# Minibinder design against a DUF2511 domain-containing protein

A tryptophan set in a long stretch of loop is the landmark of this site on a DUF2511 domain-containing protein from Enterobacterales. Loop leucines and alanines provide further nonpolar surface, and a nearby helix carries an arginine and a lysine.

Target sequence: MKVKKVQLLVTFLSMFSFSAVAMPFKTIERESFNGVWPFNTDEVQLQCLDGNPYVMNFDDNKLYALTGLARIKGKTFGALPLDNNNPFWLDNDAAPGLKKTLGDVTKAAFDLCDK

Starting binder, 88 residues: GPSEEDLEFFEEEKRKLIAEAAEKGVEVEAELYWGYSNEDPNEVEFFIWIHVRMPNGEEYELVLSAREGSFRPKVREAVNRVLKVVNQ

Structure prediction before any mutation:
């Protein structure tokens, strides 16, 4: 009887612990990021919302879509387009007129989606 | 939404861009998205999204937005910006 009650309590606590770890957003920093860093800030928050990747700019507190589909779907919660005219998204000096790839941060944001 | 003729224009420009880039070993993906404007919900807005991967593995992106009246010039602008890099 005591052993069964202890196991149930431990299992119940373990389930709550796993739920607390499965958050759909993560702060990342330029200095520690493994990949191309495409933003004009040193720190951003990545989010997965309804299966789509987003990034929050802490300087303006606005959420930006990382894919075309994310832009379309995120309109309902105020996500903005991230286009070539936005200084938040850095130019690529090696390719004048083009931007640094979003590929690495987009992949990191998709990793937050529990799919 | 976009007219059938505008979609055909985009697909033709995309096909030509991909073929020209491939001659230089450059991989290109081009996507068209559309939705209604944040400023005017009756107005359609287009997003031309192009991904470029150079032979050395470097990657770049381009997103241009357009309205119906400027769609084709914007597609041409996006293509020309990518070709400038492809042909450098």
């Amino acid at each position: 009887m005591k052993v069964k009650k202890v196991q149930l309590l431990v299992t119940f606590l373990s389930m709550f612990s796993f739920s607390a770890v499965a958050m759909p957003f993560k702060t990342i920093e330029r200095e520690s990021f493994n990949g191309v860093w495409p933003f004009n800030t040193d720190e951003v928050q990545l989010q997965c919302l309804d299966g789509n990747p987003y990034v929050m700019n802490f300087d303006d507190n606005k959420l930006y879509a990382l894919t075309g589909l994310a832009r379309i779907k995120g309109k309902t919660f105020g996500a903005l387009p991230l286009d070539n005219n936005n200084p938040f998204w850095l130019d690529n000096d090696a390719a004048p007129g083009l931007k640094k790839t979003l590929g690495d941060v987009t992949k990191a944001a998709f990793d937050l989606c529990d799919k | 939404g976009p007219s059938e003729e505008d979609l055909e224009f985009f697909e033709e420009e995309k096909r030509k861009l991909i073929a020209e880039a491939a001659e230089k070993g450059v991989e290109v993906e081009a996507e068209l998205y559309w939705g209604y404007s944040n400023e005017d919900p009756n107005e359609v807005e287009f997003f031309i999204w192009i991904h470029v991967r150079m032979p050395n593995g470097e990657e770049y992106e381009l997103v241009l937005s357009a309205r119906e009246g400027s769609f084709r010039p914007k597609v041409r602008e996006a293509v020309n910006r990518v070709l400038k890099v492809v042909n450098q």

All structures and outcomes here come from computation, and no affinity has been measured.

In the starting model, the binder's third strand runs along the target's loops, with binder Glu61 and Val63 making backbone hydrogen bonds to target Lys99 and Asn84. Its first two strands meet the region around target Gly68, Arg71 and Lys75, and its second helix lies against target Ala95 and Leu98. Each mutant is built from, and compared with, the best design so far, called the incumbent.

## 1. E61K

With E61K, the binder is predicted to bind far more weakly. Its Glu61, on the third strand, rests against target Trp89, Thr101 and Leu102 and hydrogen-bonds to Thr101 and the Leu102 backbone. The lysine mutant cannot be placed reliably on the target, plausibly because an amine cannot accept hydrogen bonds as a carboxylate does.

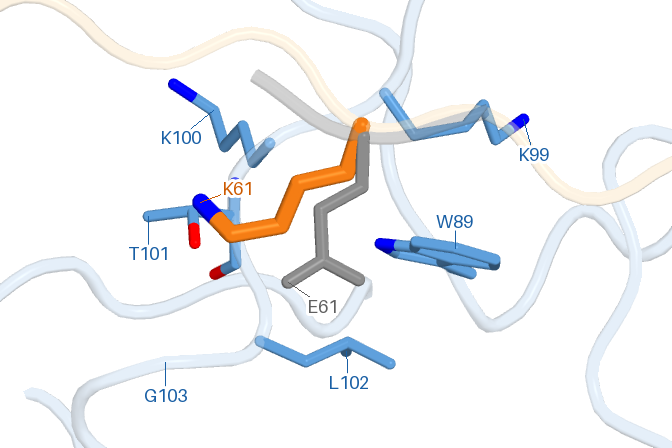
E61K overlaid on the earlier pose near target Trp89, Thr101 and Leu102, with the old side chain gray, the new one orange and target residues blue. Only one of the repeated predictions is pictured each time, with dashes for its possible hydrogen bonds; the text follows the consensus of the predictions, so the two can differ.

## 2. A22K

A22K leaves predicted binding about the same and is not kept. Neither alanine nor lysine at this position in the binder's first helix makes lasting contact with the target. Binder Gln88 loses its hydrogen bond to the target's Ala94 backbone, apparently at little cost.

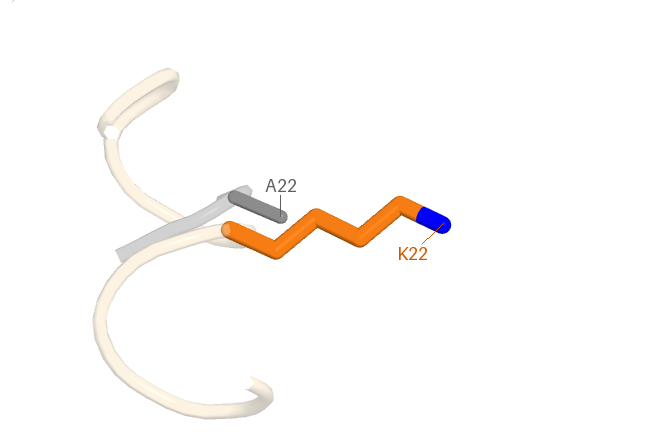
A22K, with no target residue near enough to draw.

## 3. V63L and L64M

The pair V63L and L64M is predicted to bind more weakly. On the binder's third strand, Leu63 keeps the backbone bonds to target Asn84 and the contact with Trp89 but loses Asp83. Binder Met64 only grazes Asp83, whereas leucine lay against Asn84. The longer side chains may fit this loop less well, though neither is tested alone.

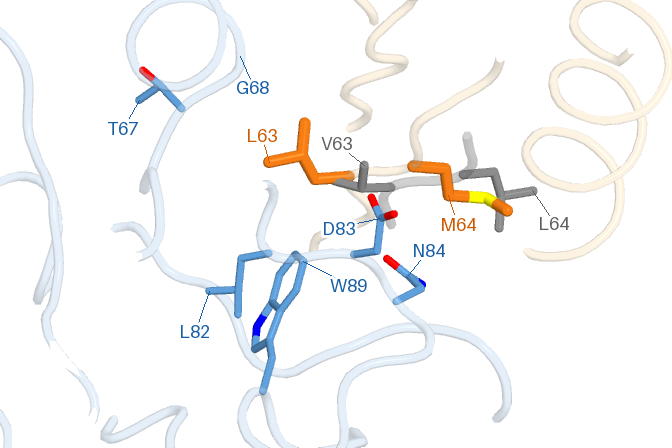
V63L and L64M beside target Asp83, Asn84 and Trp89.

## 4. V82F

Weaker binding is predicted for V82F. In the binder's second helix, valine just brushes target Leu98, while phenylalanine presses against it. New contacts appear elsewhere, but binder Phe47 loses target Pro81 and binder Val85 loses target Ala95. The ring may shift how the binder sits.

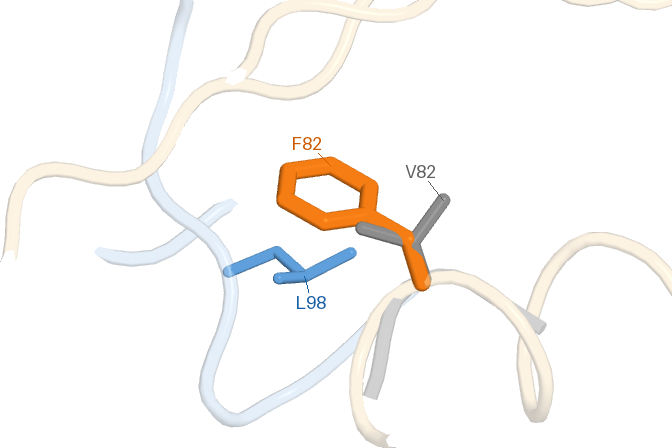
V82F next to target Leu98.

## 5. E61W

The E61W mutant is predicted to bind much more weakly. As with lysine, no dependable binding arrangement emerges once the binder's glutamate is gone. A bulky indole probably cannot reproduce its hydrogen bonds to target Thr101 and Leu102, so the starting design remains the incumbent.

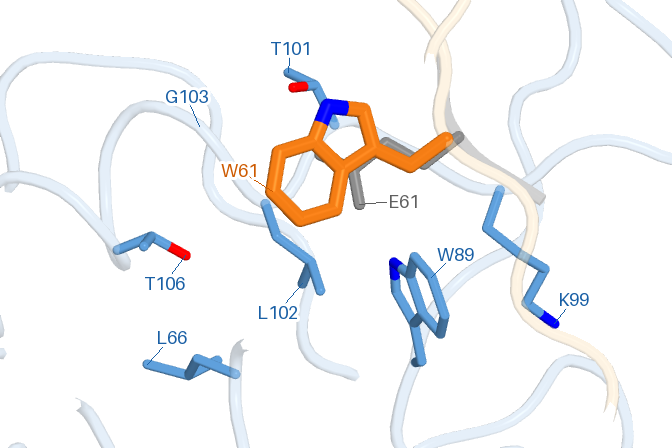
E61W among target Trp89, Lys99, Thr101 and Leu102.

## 6. F47W and R67K

Combining F47W with R67K gives a mutant predicted to bind more tightly, and it becomes the incumbent. On the binder's second strand, Phe47 lay against target Arg71 and Pro81, while tryptophan keeps only Arg71. Binder position 67, on the third strand, has no stable target contact before or after. A broad indole can suit an arginine neighbor, but the contacts do not explain the gain or show which change supplies it.

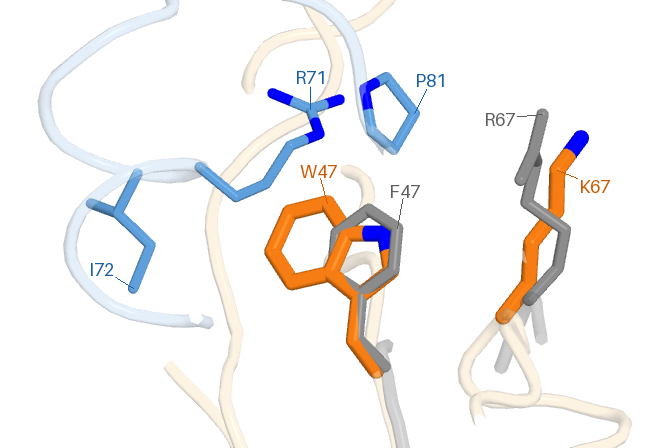
F47W and R67K, with target Arg71, Ile72 and Pro81.

## 7. N38D

Predicted binding is essentially unchanged by N38D. In this binder loop, asparagine scarcely reaches target Lys75, whereas aspartate forms a salt bridge with it. The attraction may only repay the cost of taking the charges partly out of water. The incumbent keeps Asn38.

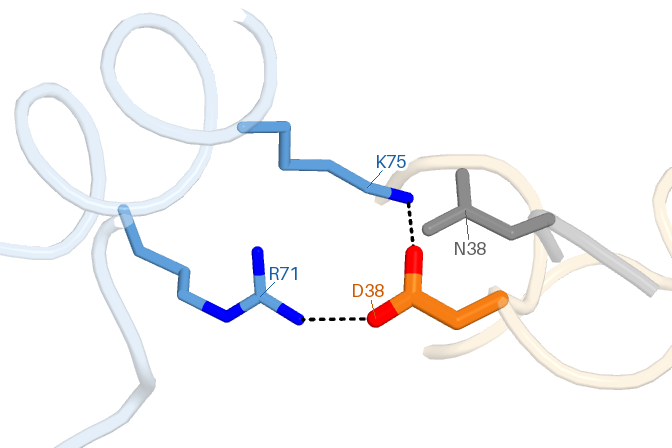
N38D near target Arg71 and Lys75.

## 8. W34F and W47E

Together, W34F and W47E weaken predicted binding. Binder position 34, on the first strand, skims target Ile72 with either ring. Binder Glu47 stays against target Arg71 and adds a salt bridge, while binder Glu61 loses its hydrogen bond to target Thr101. The charge pair may be a poor substitute for a large ring, although W34F could also contribute.

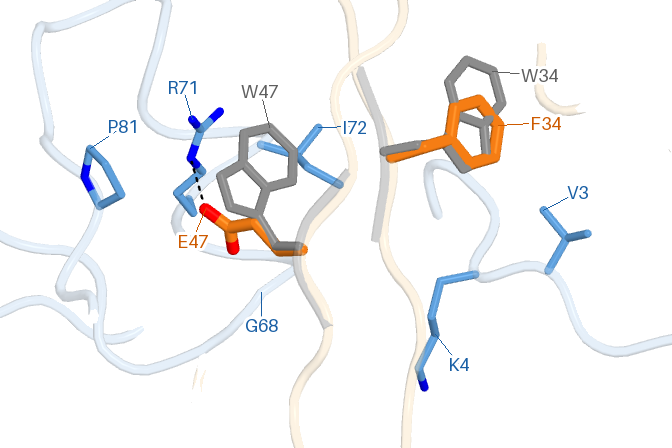
W34F and W47E, with target Gly68, Arg71, Ile72 and Pro81.

## 9. Y60F and V85K

A binder carrying Y60F and V85K is predicted to bind more weakly. Its Phe60, on the third strand, keeps tyrosine's contacts with target Asn92, Ala95 and Leu98 and adds Ala94. Its Lys85, in the second helix, retains Ala95 and Leu98 and hydrogen-bonds to the Ala94 backbone. However, binder Glu61 again loses its bond to target Thr101. That loss, or a charge beside nonpolar residues, may outweigh the additions.

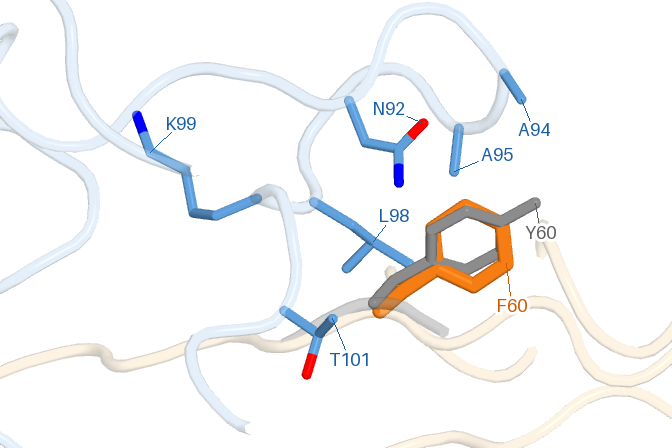
Y60F beside target Asn92, Ala94, Ala95 and Leu98.

## 10. W47Y

W47Y lowers predicted affinity. The binder's tryptophan contacted only target Arg71, while tyrosine hydrogen-bonds to that residue and also reaches Ile72 and Pro81. These extra contacts do not account for the result. Because the change is made alone, it does show that tryptophan is favored over tyrosine here, perhaps for its broader surface.

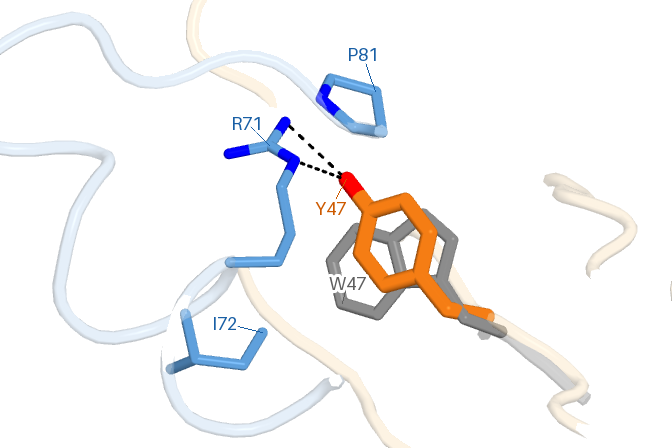
W47Y facing target Arg71, Ile72 and Pro81.

## 11. E23P

The E23P mutant is predicted to bind about as tightly as the incumbent and is not carried forward. Neither residue engages the target from this spot in the binder's first helix. Proline often disrupts helices, but no penalty shows in this comparison.

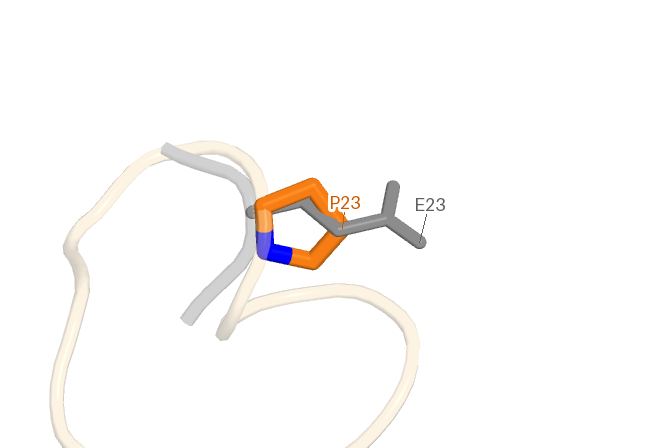
E23P, with no target residue within drawing range.

## 12. G35D

G35D is predicted to make the binder bind more tightly, giving a new incumbent. Glycine on the binder's first strand had no persistent target contact, and aspartate forms a salt bridge with target Lys75. The gain may come from having a side chain that reaches the target helix, or from replacing a flexible glycine within a strand.

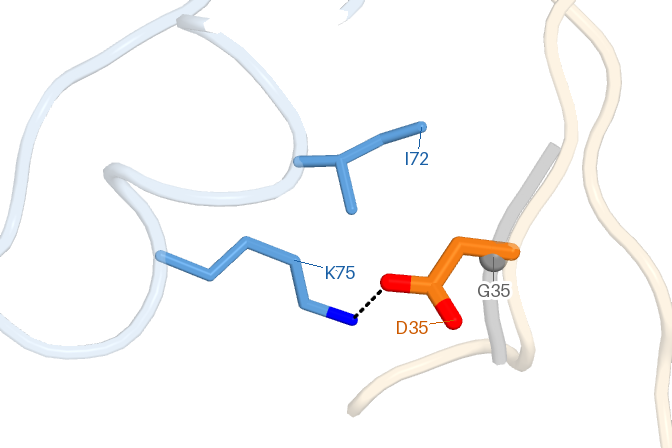
G35D beside target Ile72 and Lys75.

## 13. Y60L and V85L

Making both Y60L and V85L has little effect on predicted binding, and neither is kept. Binder Leu60 holds target Asn92 and Leu98 but gives up Ala95, and binder Leu85 meets Ala95 and Leu98 more loosely than valine did. New contacts, from binder Trp49 to target Leu102 and from binder Glu58 to target Asn92, may compensate.

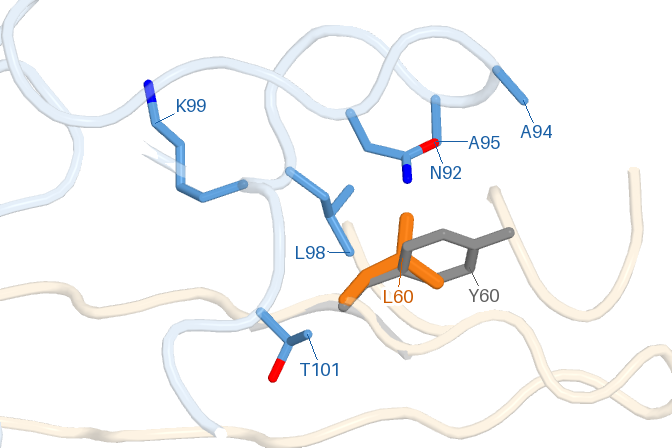
Y60L near target Asn92, Ala95 and Leu98.

## 14. D35N and E59D

With D35N and E59D, the design is predicted to bind more weakly. Binder Asn35 loses the salt bridge and makes only glancing contact with target Ile72 and Lys75. On the third strand, binder Asp59 rests against target Thr101 as glutamate did. The lost bridge is the likelier cause, but the changes are not separated.

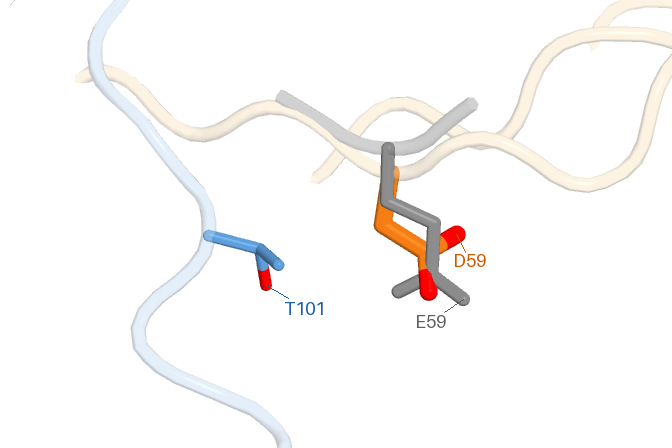
E59D next to target Thr101.

## 15. W34Y

No appreciable difference in binding is predicted for W34Y. Either ring at this binder position makes only faint contact with target Ile72, which suggests a minor role in the interface. Binder Trp47 gains contact with Ile72 without evident benefit, and Trp34 stays.

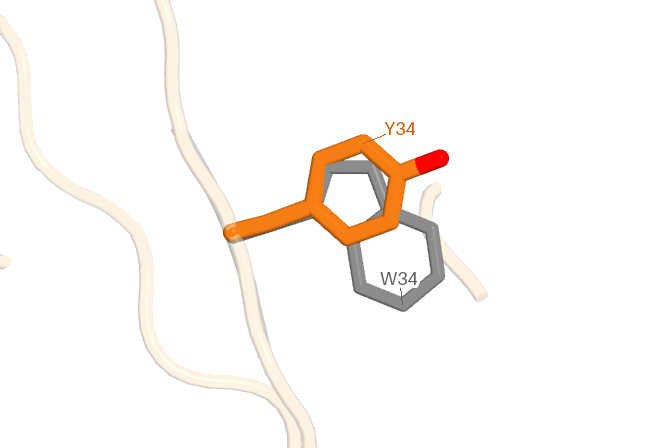
W34Y, with no target residue close enough to appear.

## 16. D35L and N38D

The mutant with D35L and N38D is predicted to bind more tightly and replaces the incumbent. Binder Leu35 gives up the salt bridge and lies against target Arg71, Ile72 and Lys75. Binder position 38 moves from a hydrogen bond with Lys75 to a salt bridge. Nearby, binder Tyr33 gains Arg71, and binder Trp47 trades Arg71 for Pro81.

Arginine and lysine have long hydrocarbon stems, so leucine plausibly covers those and the isoleucine while Asp38 takes over the charge pairing. N38D was neutral earlier, but with Gly35 present, so the gain could belong to leucine or to the combination.

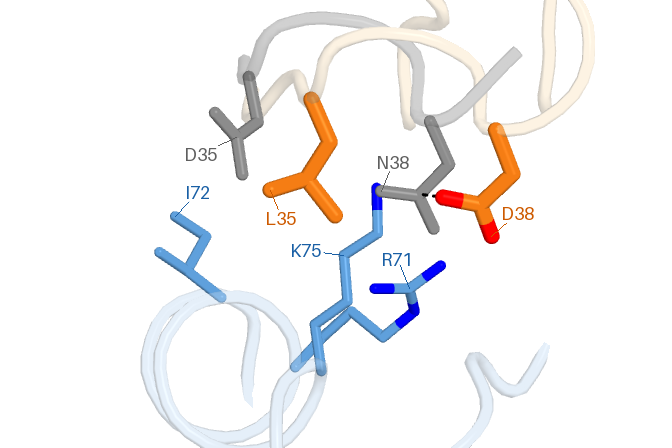
D35L and N38D against target Arg71, Ile72 and Lys75.

## 17. V82L

A large drop in predicted affinity follows V82L. The binder's leucine makes fuller contact with target Leu98 than valine did, but across the interface binder Tyr33 and Leu35 lose target Arg71, and binder Trp47 shifts from Pro81 to Gly68, Arg71 and Ile72. As with V82F, extra bulk may unseat the binder, though the contacts do not explain why the penalty is so large.

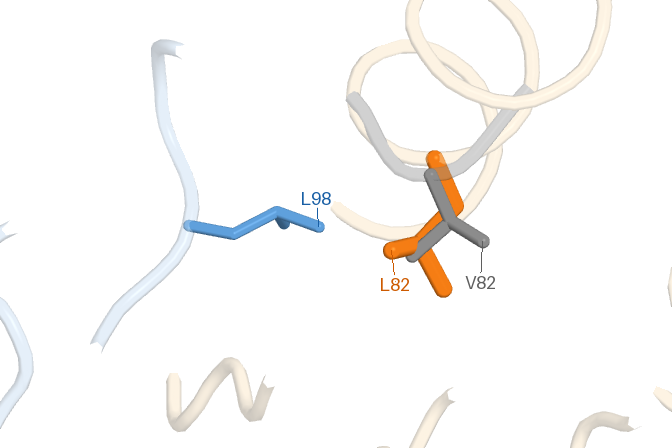
V82L beside target Leu98.

## The best design and what the target wants

The best design is mutant 16, which carries G35L, N38D, F47W and R67K relative to the start and is predicted to bind far more tightly than that design.

Final sequence: GPSEEDLEFFEEEKRKLIAEAAEKGVEVEAELYWLYSDEDPNEVEFWIWIHVRMPNGEEYELVLSAKEGSFRPKVREAVNRVLKVVNQ

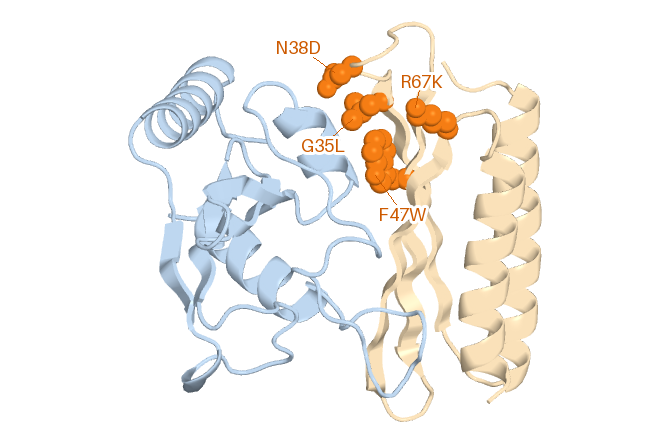
The whole final complex, with the target pale blue, the binder pale orange and side chains that differ from the start as orange spheres.

Along the target's loops, the predictions favor a binder strand that makes backbone hydrogen bonds to target Asn84 and Lys99. Glutamate at binder position 61, beside target Trp89 and bonded to Thr101 and Leu102, appears central, as both lysine and tryptophan fare very badly there. Binder Val63 and Leu64 are preferred to the longer pair tried.

At the target's helix, the predictions favor nonpolar cover with a negative charge alongside: leucine at binder position 35, aspartate at 38 to pair with target Lys75, and tryptophan at 47. Binder Tyr33 and Trp49 add aromatic contact around target Gly68, although neither is varied.

Near target Leu98, the predictions favor a small valine at binder position 82 over leucine or phenylalanine. Binder Tyr60 and Val85 tolerate a joint switch to leucine, while the phenylalanine and lysine pair is one to avoid. An added contact is a poor guide on its own, since several mutants gain one locally and are still predicted to bind more weakly.